Mutating a nanobody against a putative phage morphogenesis protein

Target, an HK97-gp10 family putative phage morphogenesis protein from Bacillus toyonensis: MGRGSFRIKMNGQKKLALKFRNMTAETNRKVKESTRKHTYMMEREAKIMAPYDTGHLKRSIHSSFHNGGLTGIVTVGAFYGVYLEFGTRYMRPQPFLFPSFLIAKAAYLRDLESIIRRIDD

Starting nanobody (VHH): EVQLVESGGGLVQAGGSLRLSCAASGSTFSTSYVGWYRQAPGKQRVVVASISPDGSAAYSNSVKGRFTISRDNAKNTVYLQMNSLKPEDTAVYYCWLITESEELYWGQGTQVTVSS

Predicted structure:
Amino acid sequence: MGRGSFRIKMNGQKKLALKFRNMTAETNRKVKESTRKHTYMMEREAKIMAPYDTGHLKRSIHSSFHNGGLTGIVTVGAFYGVYLEFGTRYMRPQPFLFPSFLIAKAAYLRDLESIIRRIDD
Amino acid sequence: EVQLVESGGGLVQAGGSLRLSCAASGSTFSTSYVGWYRQAPGKQRVVVASISPDGSAAYSNSVKGRFTISRDNAKNTVYLQMNSLKPEDTAVYYCWLITESEELYWGQGTQVTVSS
């Protein structure tokens, strides 16, 4: 219905082009969905690992999406977050973003590989 | 290819201690990030602790001060010392490892049950 699912008696080339277009749109949607999922996972885990204080640091952690949803970014708005992540001369690092990023990235890449493999079918 | 095997889970009374171990095989452990996640019944899997190749550790706020992550590169093993255990620590604990080439591996999990 919503996909223009009218029954069309056409040569197989038009039918194949429609199927290919639908598979491409579905692949794009799946990639965007996976991007969103793993970006939010990274944000959630960064908030869990963020050192406890007044809650300002946690509230400053936000996700944003770019390139039509194909790119996700987690941002730490509180400036002192960089000192916590990388440490200072007087403070050992307490990395709360980088480990979450690595885990989310690995899961994301595995998800993308699965999506791409289905295309090659 | 890396395989991870957790051990040390079990039943313990509140206030008690457990030490979890996770042995890695088939890869260079010393250059990997390793850590622990846990999943309580009906909840999402959440991060507990991580330790970098250089030994820098990070902890979830809910376990900081009670849990200690450590690594023994000679034995390809990561440990989680869990002290002052609480009923809310009850979960399946999963070991994870991320290689230098950023491949992620998970263990099968070990059950920790803390009774009141």

Residues are numbered sequentially along each chain, not by an antibody scheme. Every structure and effect described here is predicted, and none rests on a binding measurement.

The site consists of two helical stretches of the target, roughly Met41 to Met49 and Phe98 to Arg110, and the loops around Ala50 and Pro95. At the start, the binder's CDR1 residue Tyr33 packs on target Phe98 and Leu102, CDR2 lies near the target's Pro95 and Pro99, and CDR3 covers target Leu102 to Arg110. The binder's framework also takes part: Tyr37, Asn61 and Lys64 hydrogen-bond to the target's Glu45, Ala50 backbone and Gln94, respectively.

Each variant is built from and compared with the baseline, the best design so far. All mutations are in the binder.

1. With S56T and A58S in CDR2, predicted binding is better than that of the starting design. Binder Ser56 only grazes target Arg92 and Pro93, whereas Thr56, with its extra methyl group, packs on target Pro95. Binder Ala58 makes light contact with target Met49 and Pro95, while Ser58 hydrogen-bonds to the Pro95 backbone. A proline offers both a nonpolar ring and a carbonyl oxygen, so either change could help. Both are carried into the new baseline.

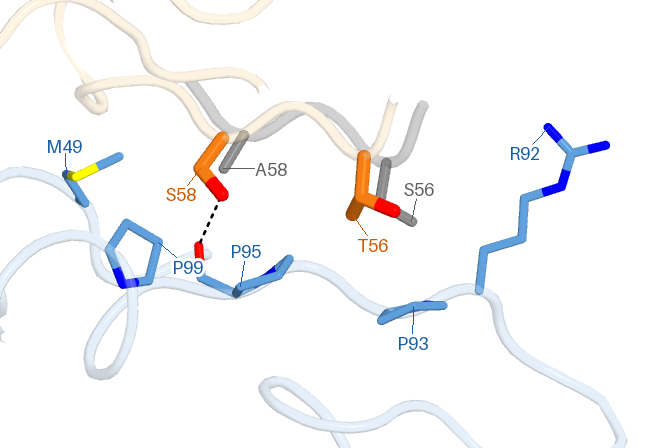
A58S and S56T near target Met49, Pro93 and Pro95, with old side chains in gray, new ones in orange and target residues in blue. In every panel, a dashed line is a polar contact in that particular model; the text follows the consensus of the predictions, so the two can differ.

2. For T56S, A57T and S58A, the modelled interface is likely worse than the baseline's. Binder Ser56 still packs on target Pro95, and position 57 merely trades a faint contact with Pro95 for one with target Gln94. The clearest loss is at binder position 58, where alanine has no hydroxyl to bond to the Pro95 backbone. That is a plausible cause, though three residues change at once. The baseline stays.

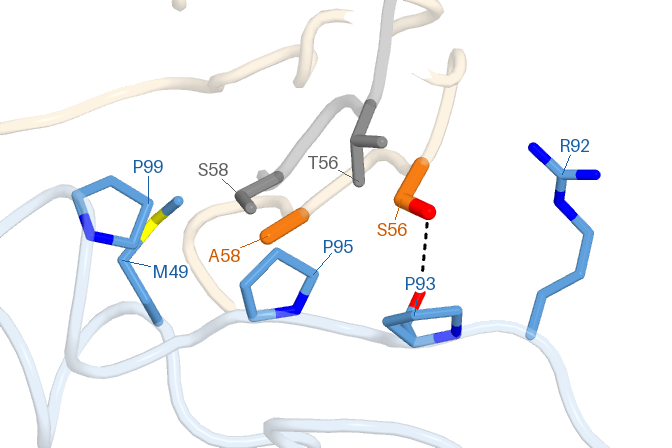
T56S and S58A beside target Met49, Pro93 and Pro95.

3. Together, Y33T, S58A and I98V strongly disfavor predicted binding. No reliable complex emerges, so only the old contacts can guide us. Binder Tyr33 covers target Phe98 and Leu102, and binder Ile98 lies on target Leu102, Ile103 and Ala106. Shrinking both while removing the Ser58 hydrogen bond may take away too much at once, but the blame cannot be divided.

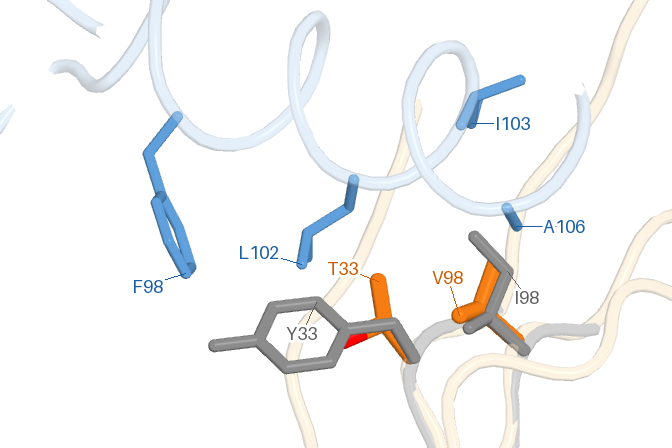
I98V and Y33T with target Phe98, Leu102, Ile103 and Ala106, the variant laid onto the baseline's pose.

4. Per the model, Y33I with S58L probably lowers affinity sharply. Again the nanobody finds no convincing placement. Isoleucine keeps binder position 33 hydrophobic but lacks the flat ring that rests on target Phe98 and Leu102. Leucine at binder position 58 is much bulkier than serine, and its side chain cannot bond to the target's Pro95 backbone. Either could be responsible.

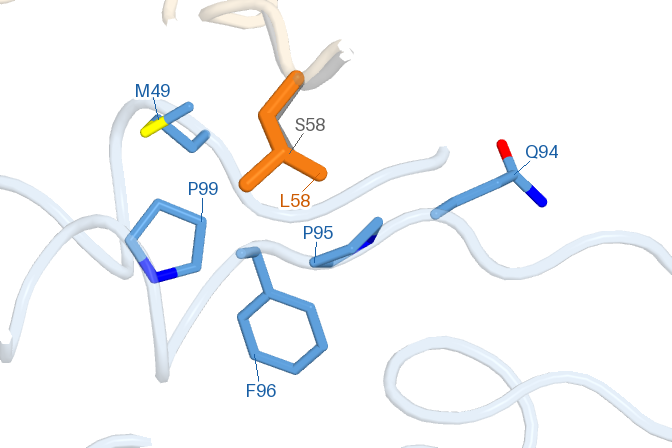
S58L near target Met49, Pro95 and Pro99, with the variant superposed on the baseline's pose.

5. Introduced into this binder, S50R, Y59K and I98Y are a predicted setback. The nanobody docks differently. Binder Arg50 packs on target Phe86 and hydrogen-bonds to the backbone of Phe86 and Gly87, replacing serine's faint contacts with target Met49 and Pro99. Binder position 59 shifts from brushing target Met49 to brushing Arg92 and Pro93. Binder Tyr98 leaves the helix to pack on target Phe6 and Phe86 and bond to the Arg7 backbone. The larger side chains may not fit the original arrangement, and new contacts elsewhere do not amount to a better design.

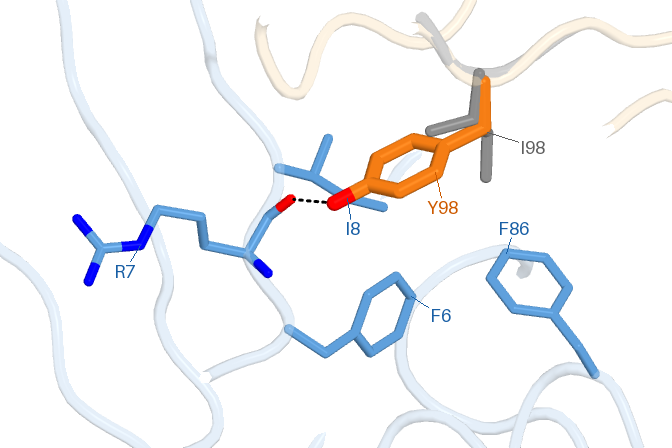
I98Y among target Phe6, Arg7, Ile8 and Phe86, with the old binder laid onto the new pose.

6. After Y33F and S58V, computed binding is far worse than the baseline's. The model cannot place the nanobody with confidence. Phenylalanine retains the ring that binder Tyr33 sets against target Phe98 and Leu102, losing only a hydroxyl. Valine at binder position 58 loses a hydroxyl known to bond to the target in the baseline model, which makes it the stronger suspect, although this pair cannot settle the matter.

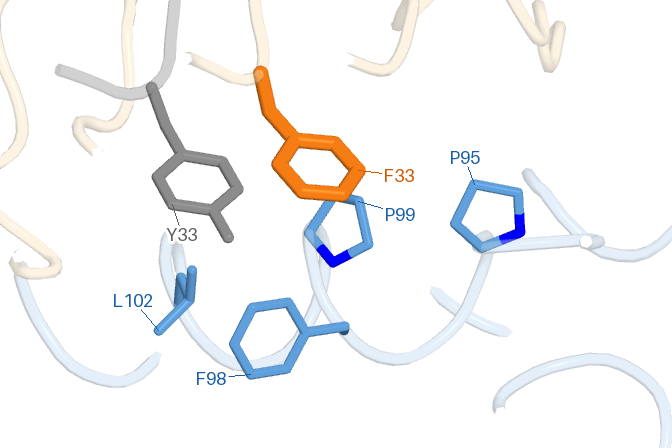
Y33F next to target Pro95, Phe98, Pro99 and Leu102.

7. The modelled interface for S50R, W96F and L104Y is likely far worse than the baseline's. No dependable docking is found. In the baseline, binder Ser50 sits near target Met49 and Pro99, Trp96 packs on target Ile103, and Leu104 on target Ala106. The variant puts a long, charged side chain by the first of these nonpolar surfaces and changes the shape of what covers the other two. Their separate effects are unknown.

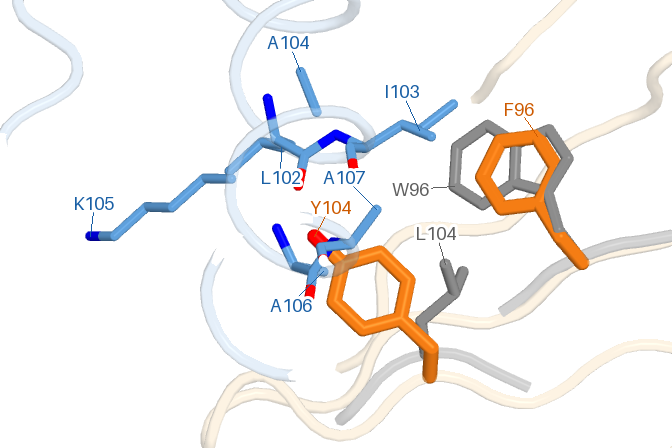
L104Y and W96F by target Ile103, Ala106 and Ala107, the variant overlaid on the baseline's pose.

8. S58V, within CDR2, strongly disfavors binding in the prediction. This mutation alone is enough to leave the complex without a trustworthy model, so variant 6 need not reflect any fault in Phe33. Valine cannot make the binder's hydrogen bond to the target Pro95 backbone. Neither can alanine, however, and designs with Ala58 have docked. The likely inference is that valine's branched bulk also crowds this spot.

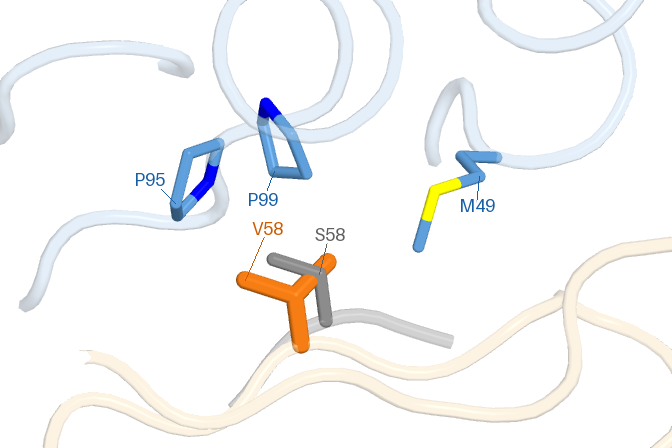
S58V beside target Met49, Pro95 and Pro99.

9. According to the model, W96R probably lowers affinity a great deal. Binder Trp96 packs on target Ile103, and with arginine in its place no clear binding mode remains. A charged group is costly to bury against a hydrocarbon side chain, so this CDR3 position probably needs to stay nonpolar.

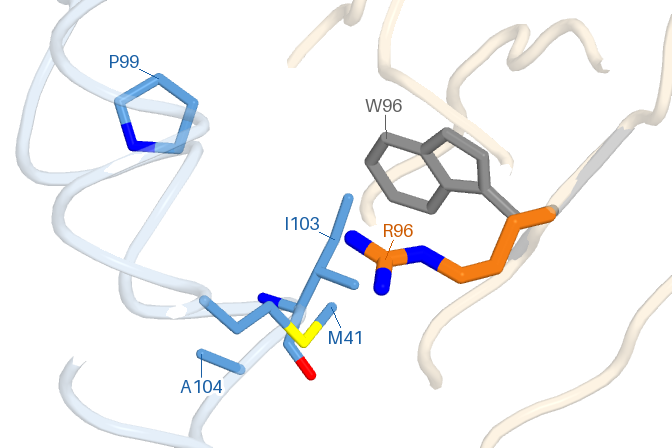
W96R near target Met41, Pro99 and Ile103, with the variant placed on the baseline's pose.

10. Introduced together, S50V, T56V and W96I are a predicted improvement for binding. Binder Val50 packs on target Pro99, which serine hardly reaches. Binder Val56 keeps threonine's contact with target Pro95, with a methyl in place of the hydroxyl. Binder Ile96 still packs on target Ile103, so that contact does not require an aromatic ring. Compact aliphatic side chains seem to suit these nonpolar partners, though this variant cannot apportion the credit. All three enter the baseline.

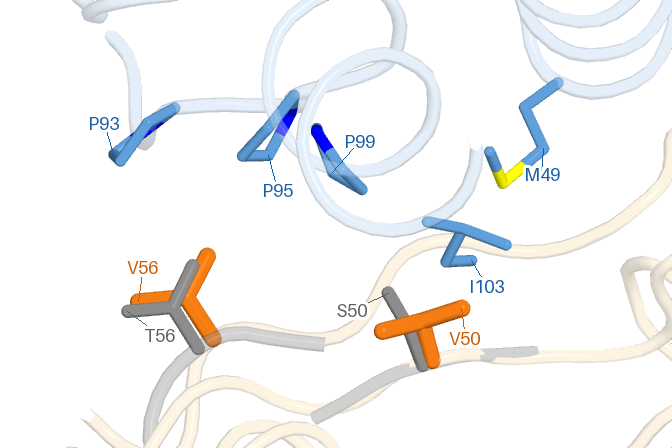
S50V and T56V with target Met49, Pro95, Pro99 and Ile103.

11. With S58M and L104H, predicted binding falls far below the baseline's. The docking is too uncertain to read new contacts from. Methionine removes the binder's hydrogen bond to the target Pro95 backbone and adds bulk at position 58, while histidine puts a polar ring where binder Leu104 packs on target Ala106. Given the earlier results at position 58, methionine could account for the drop, so little is learned about histidine.

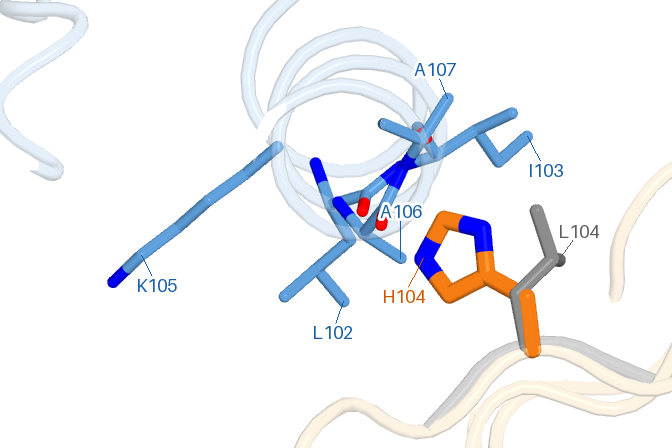
L104H near target Ile103, Ala106 and Ala107, the variant superposed on the baseline's pose.

12. For E102Y, the modelled interface is likely about equal to the baseline's. Binder Glu102 forms salt bridges with target Lys15 and Lys105 and packs on Lys105. Tyrosine gives up the charge pairing but lies across target Leu102, Lys105, Ala106 and Leu109. The added packing appears to offset the lost salt bridges, suggesting that this position can work in either way. The baseline keeps glutamate.

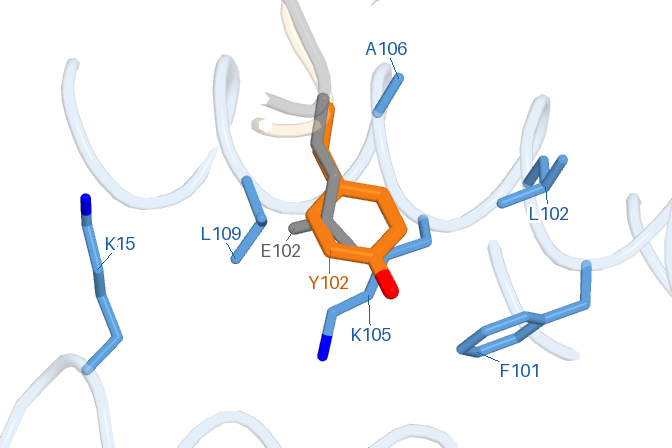
E102Y with target Lys15, Leu102, Lys105, Ala106 and Leu109.

13. V56W and L104I together strongly disfavor modelled binding. The nanobody still docks, but binder Trp56 packs on target Arg92 and Pro93 instead of Pro95, where valine rests. Binder Ile104 touches target Ala106 just as leucine does. Tryptophan may be too large to sit on Pro95, although isoleucine's different branching could also matter. The contacts do not fully explain so large a drop.

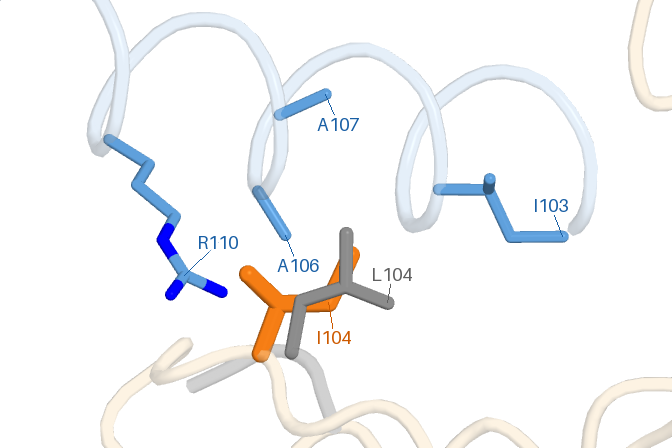
L104I against target Ile103, Ala106, Ala107 and Arg110.

14. Per the model, V50S probably lowers affinity steeply. Binder Val50 packs on target Pro99, and restoring serine leaves no credible complex. This single mutation shows that valine matters to the current baseline. Yet serine is tolerated in earlier designs with Trp96 and with serine or threonine at 56, so context counts. Perhaps, with the large tryptophan gone, the binder relies more on Val50 to cover this nonpolar patch.

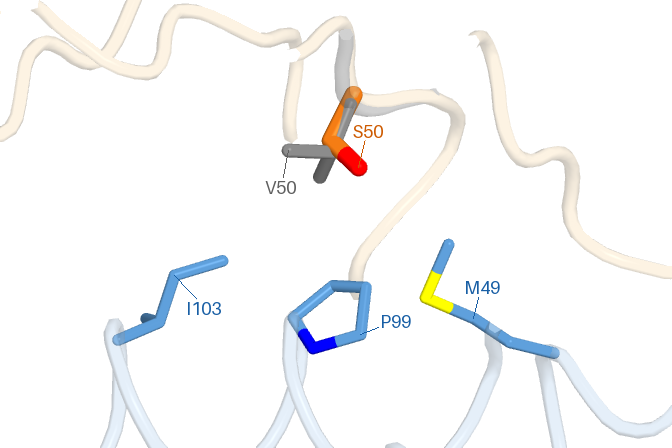
V50S near target Met49, Pro99 and Ile103.

15. Introduced on its own, I98V is a predicted improvement for binding. Binder Ile98 packs on target Leu102 and Ile103, and the smaller valine keeps both contacts while also reaching Ala106. Elsewhere, binder Val50 now packs on target Ile103, and binder Glu102 on target Leu109. Trimming one carbon may let the nanobody settle closer to the helix. The loss in variant 3 therefore probably comes from the accompanying mutations or the different background. Val98 joins the baseline.

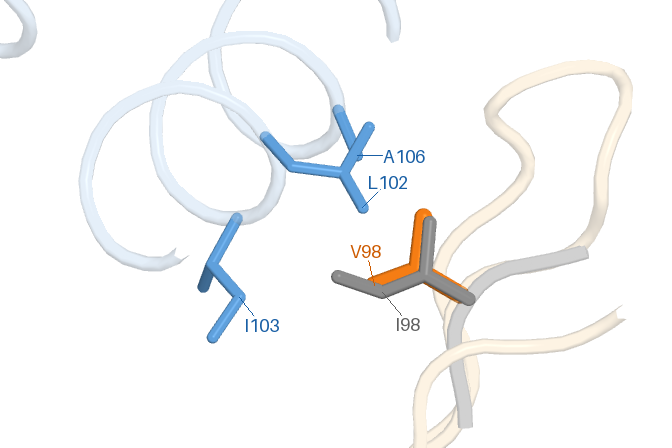
I98V against target Leu102, Ile103 and Ala106.

16. After V50S and S58A, expected binding is much worse than the baseline's. No well-defined complex is obtained. The pair removes the side chain that binder Val50 packs on target Ile103, as well as the hydroxyl that binder Ser58 bonds to the target Pro95 backbone. The result agrees with variant 14 and suggests that Val98 cannot make up for these two losses.

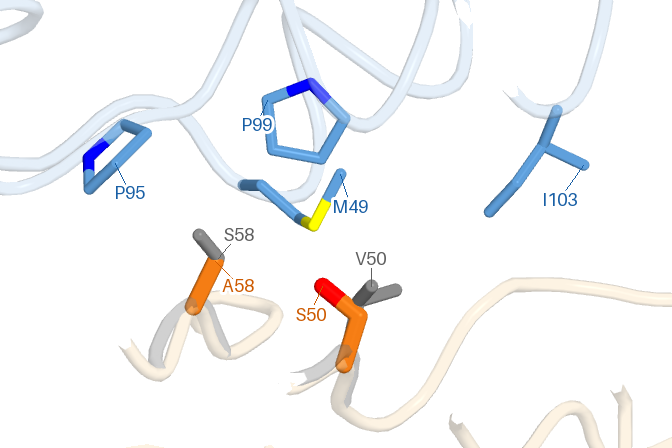
V50S and S58A with target Met49, Pro95, Pro99 and Ile103, the variant laid onto the baseline's pose.

17. For A57T and S58N, the modelled interface is likely far worse than the baseline's. Binder Asn58 preserves the hydrogen bond to the target Pro95 backbone and adds packing on target Met49. However, binder Thr57 has no consistent target contact, where alanine grazes Pro95, and binder Val50 loses its contact with target Ile103. The larger asparagine may push CDR2 out of position, so keeping the hydrogen bond is not enough. Thr57 also appears in the weaker variant 2 and may share the blame.

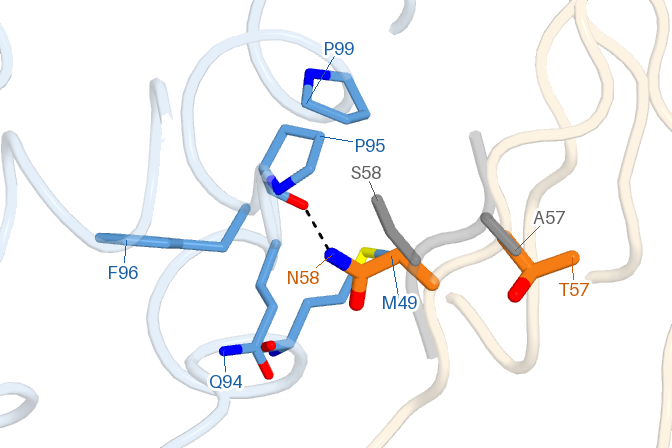
S58N and A57T near target Met49, Gln94, Pro95 and Pro99.

The best design overall is variant 15, which differs from the start by S50V, S56V, A58S, W96I and I98V. Its interface is modelled with confidence, and its predicted binding is far better than that of the starting nanobody.

Final sequence: EVQLVESGGGLVQAGGSLRLSCAASGSTFSTSYVGWYRQAPGKQRVVVAVISPDGVASYSNSVKGRFTISRDNAKNTVYLQMNSLKPEDTAVYYCILVTESEELYWGQGTQVTVSS

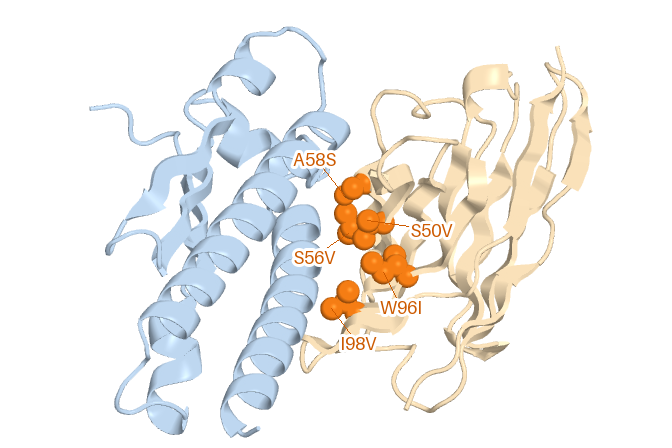
The whole final complex, with the target in pale blue, the binder in pale orange and the side chains that differ from the start as orange spheres.

Against this target, the predictions favor compact hydrophobic side chains around its Ile103, supplied by binder Val50, Ile96 and Val98. At the target's Pro95, they favor a small residue on the ring, such as binder Val56, and a serine at binder position 58 to bond to the backbone. Binder Tyr33 covers target Phe98 and Leu102, and binder Leu104 covers target Ala106 and Ala107. Neither is mutated alone, so keeping them is prudent rather than shown to be necessary. Binder position 102 accepts either glutamate or tyrosine against target Lys105.

The binder's framework completes the interface, though its contacts go untested. Tyr37 bonds to target Glu45 and packs on Ile103, Val47 packs on target Glu45, Ile48 and Met49, Asn61 bonds to the target's Ile48 and Ala50 backbone, and Lys64 to target Gln94.

The predictions most clearly disfavor valine at binder position 58, arginine at 96, and serine at 50 once Ile96 and Val56 are present. Other residues larger than serine at 58, along with Arg50, Trp56, Thr57 and Tyr98, appear only in weaker combinations and deserve caution. On the whole, the models prefer a close fit of small side chains to added bulk.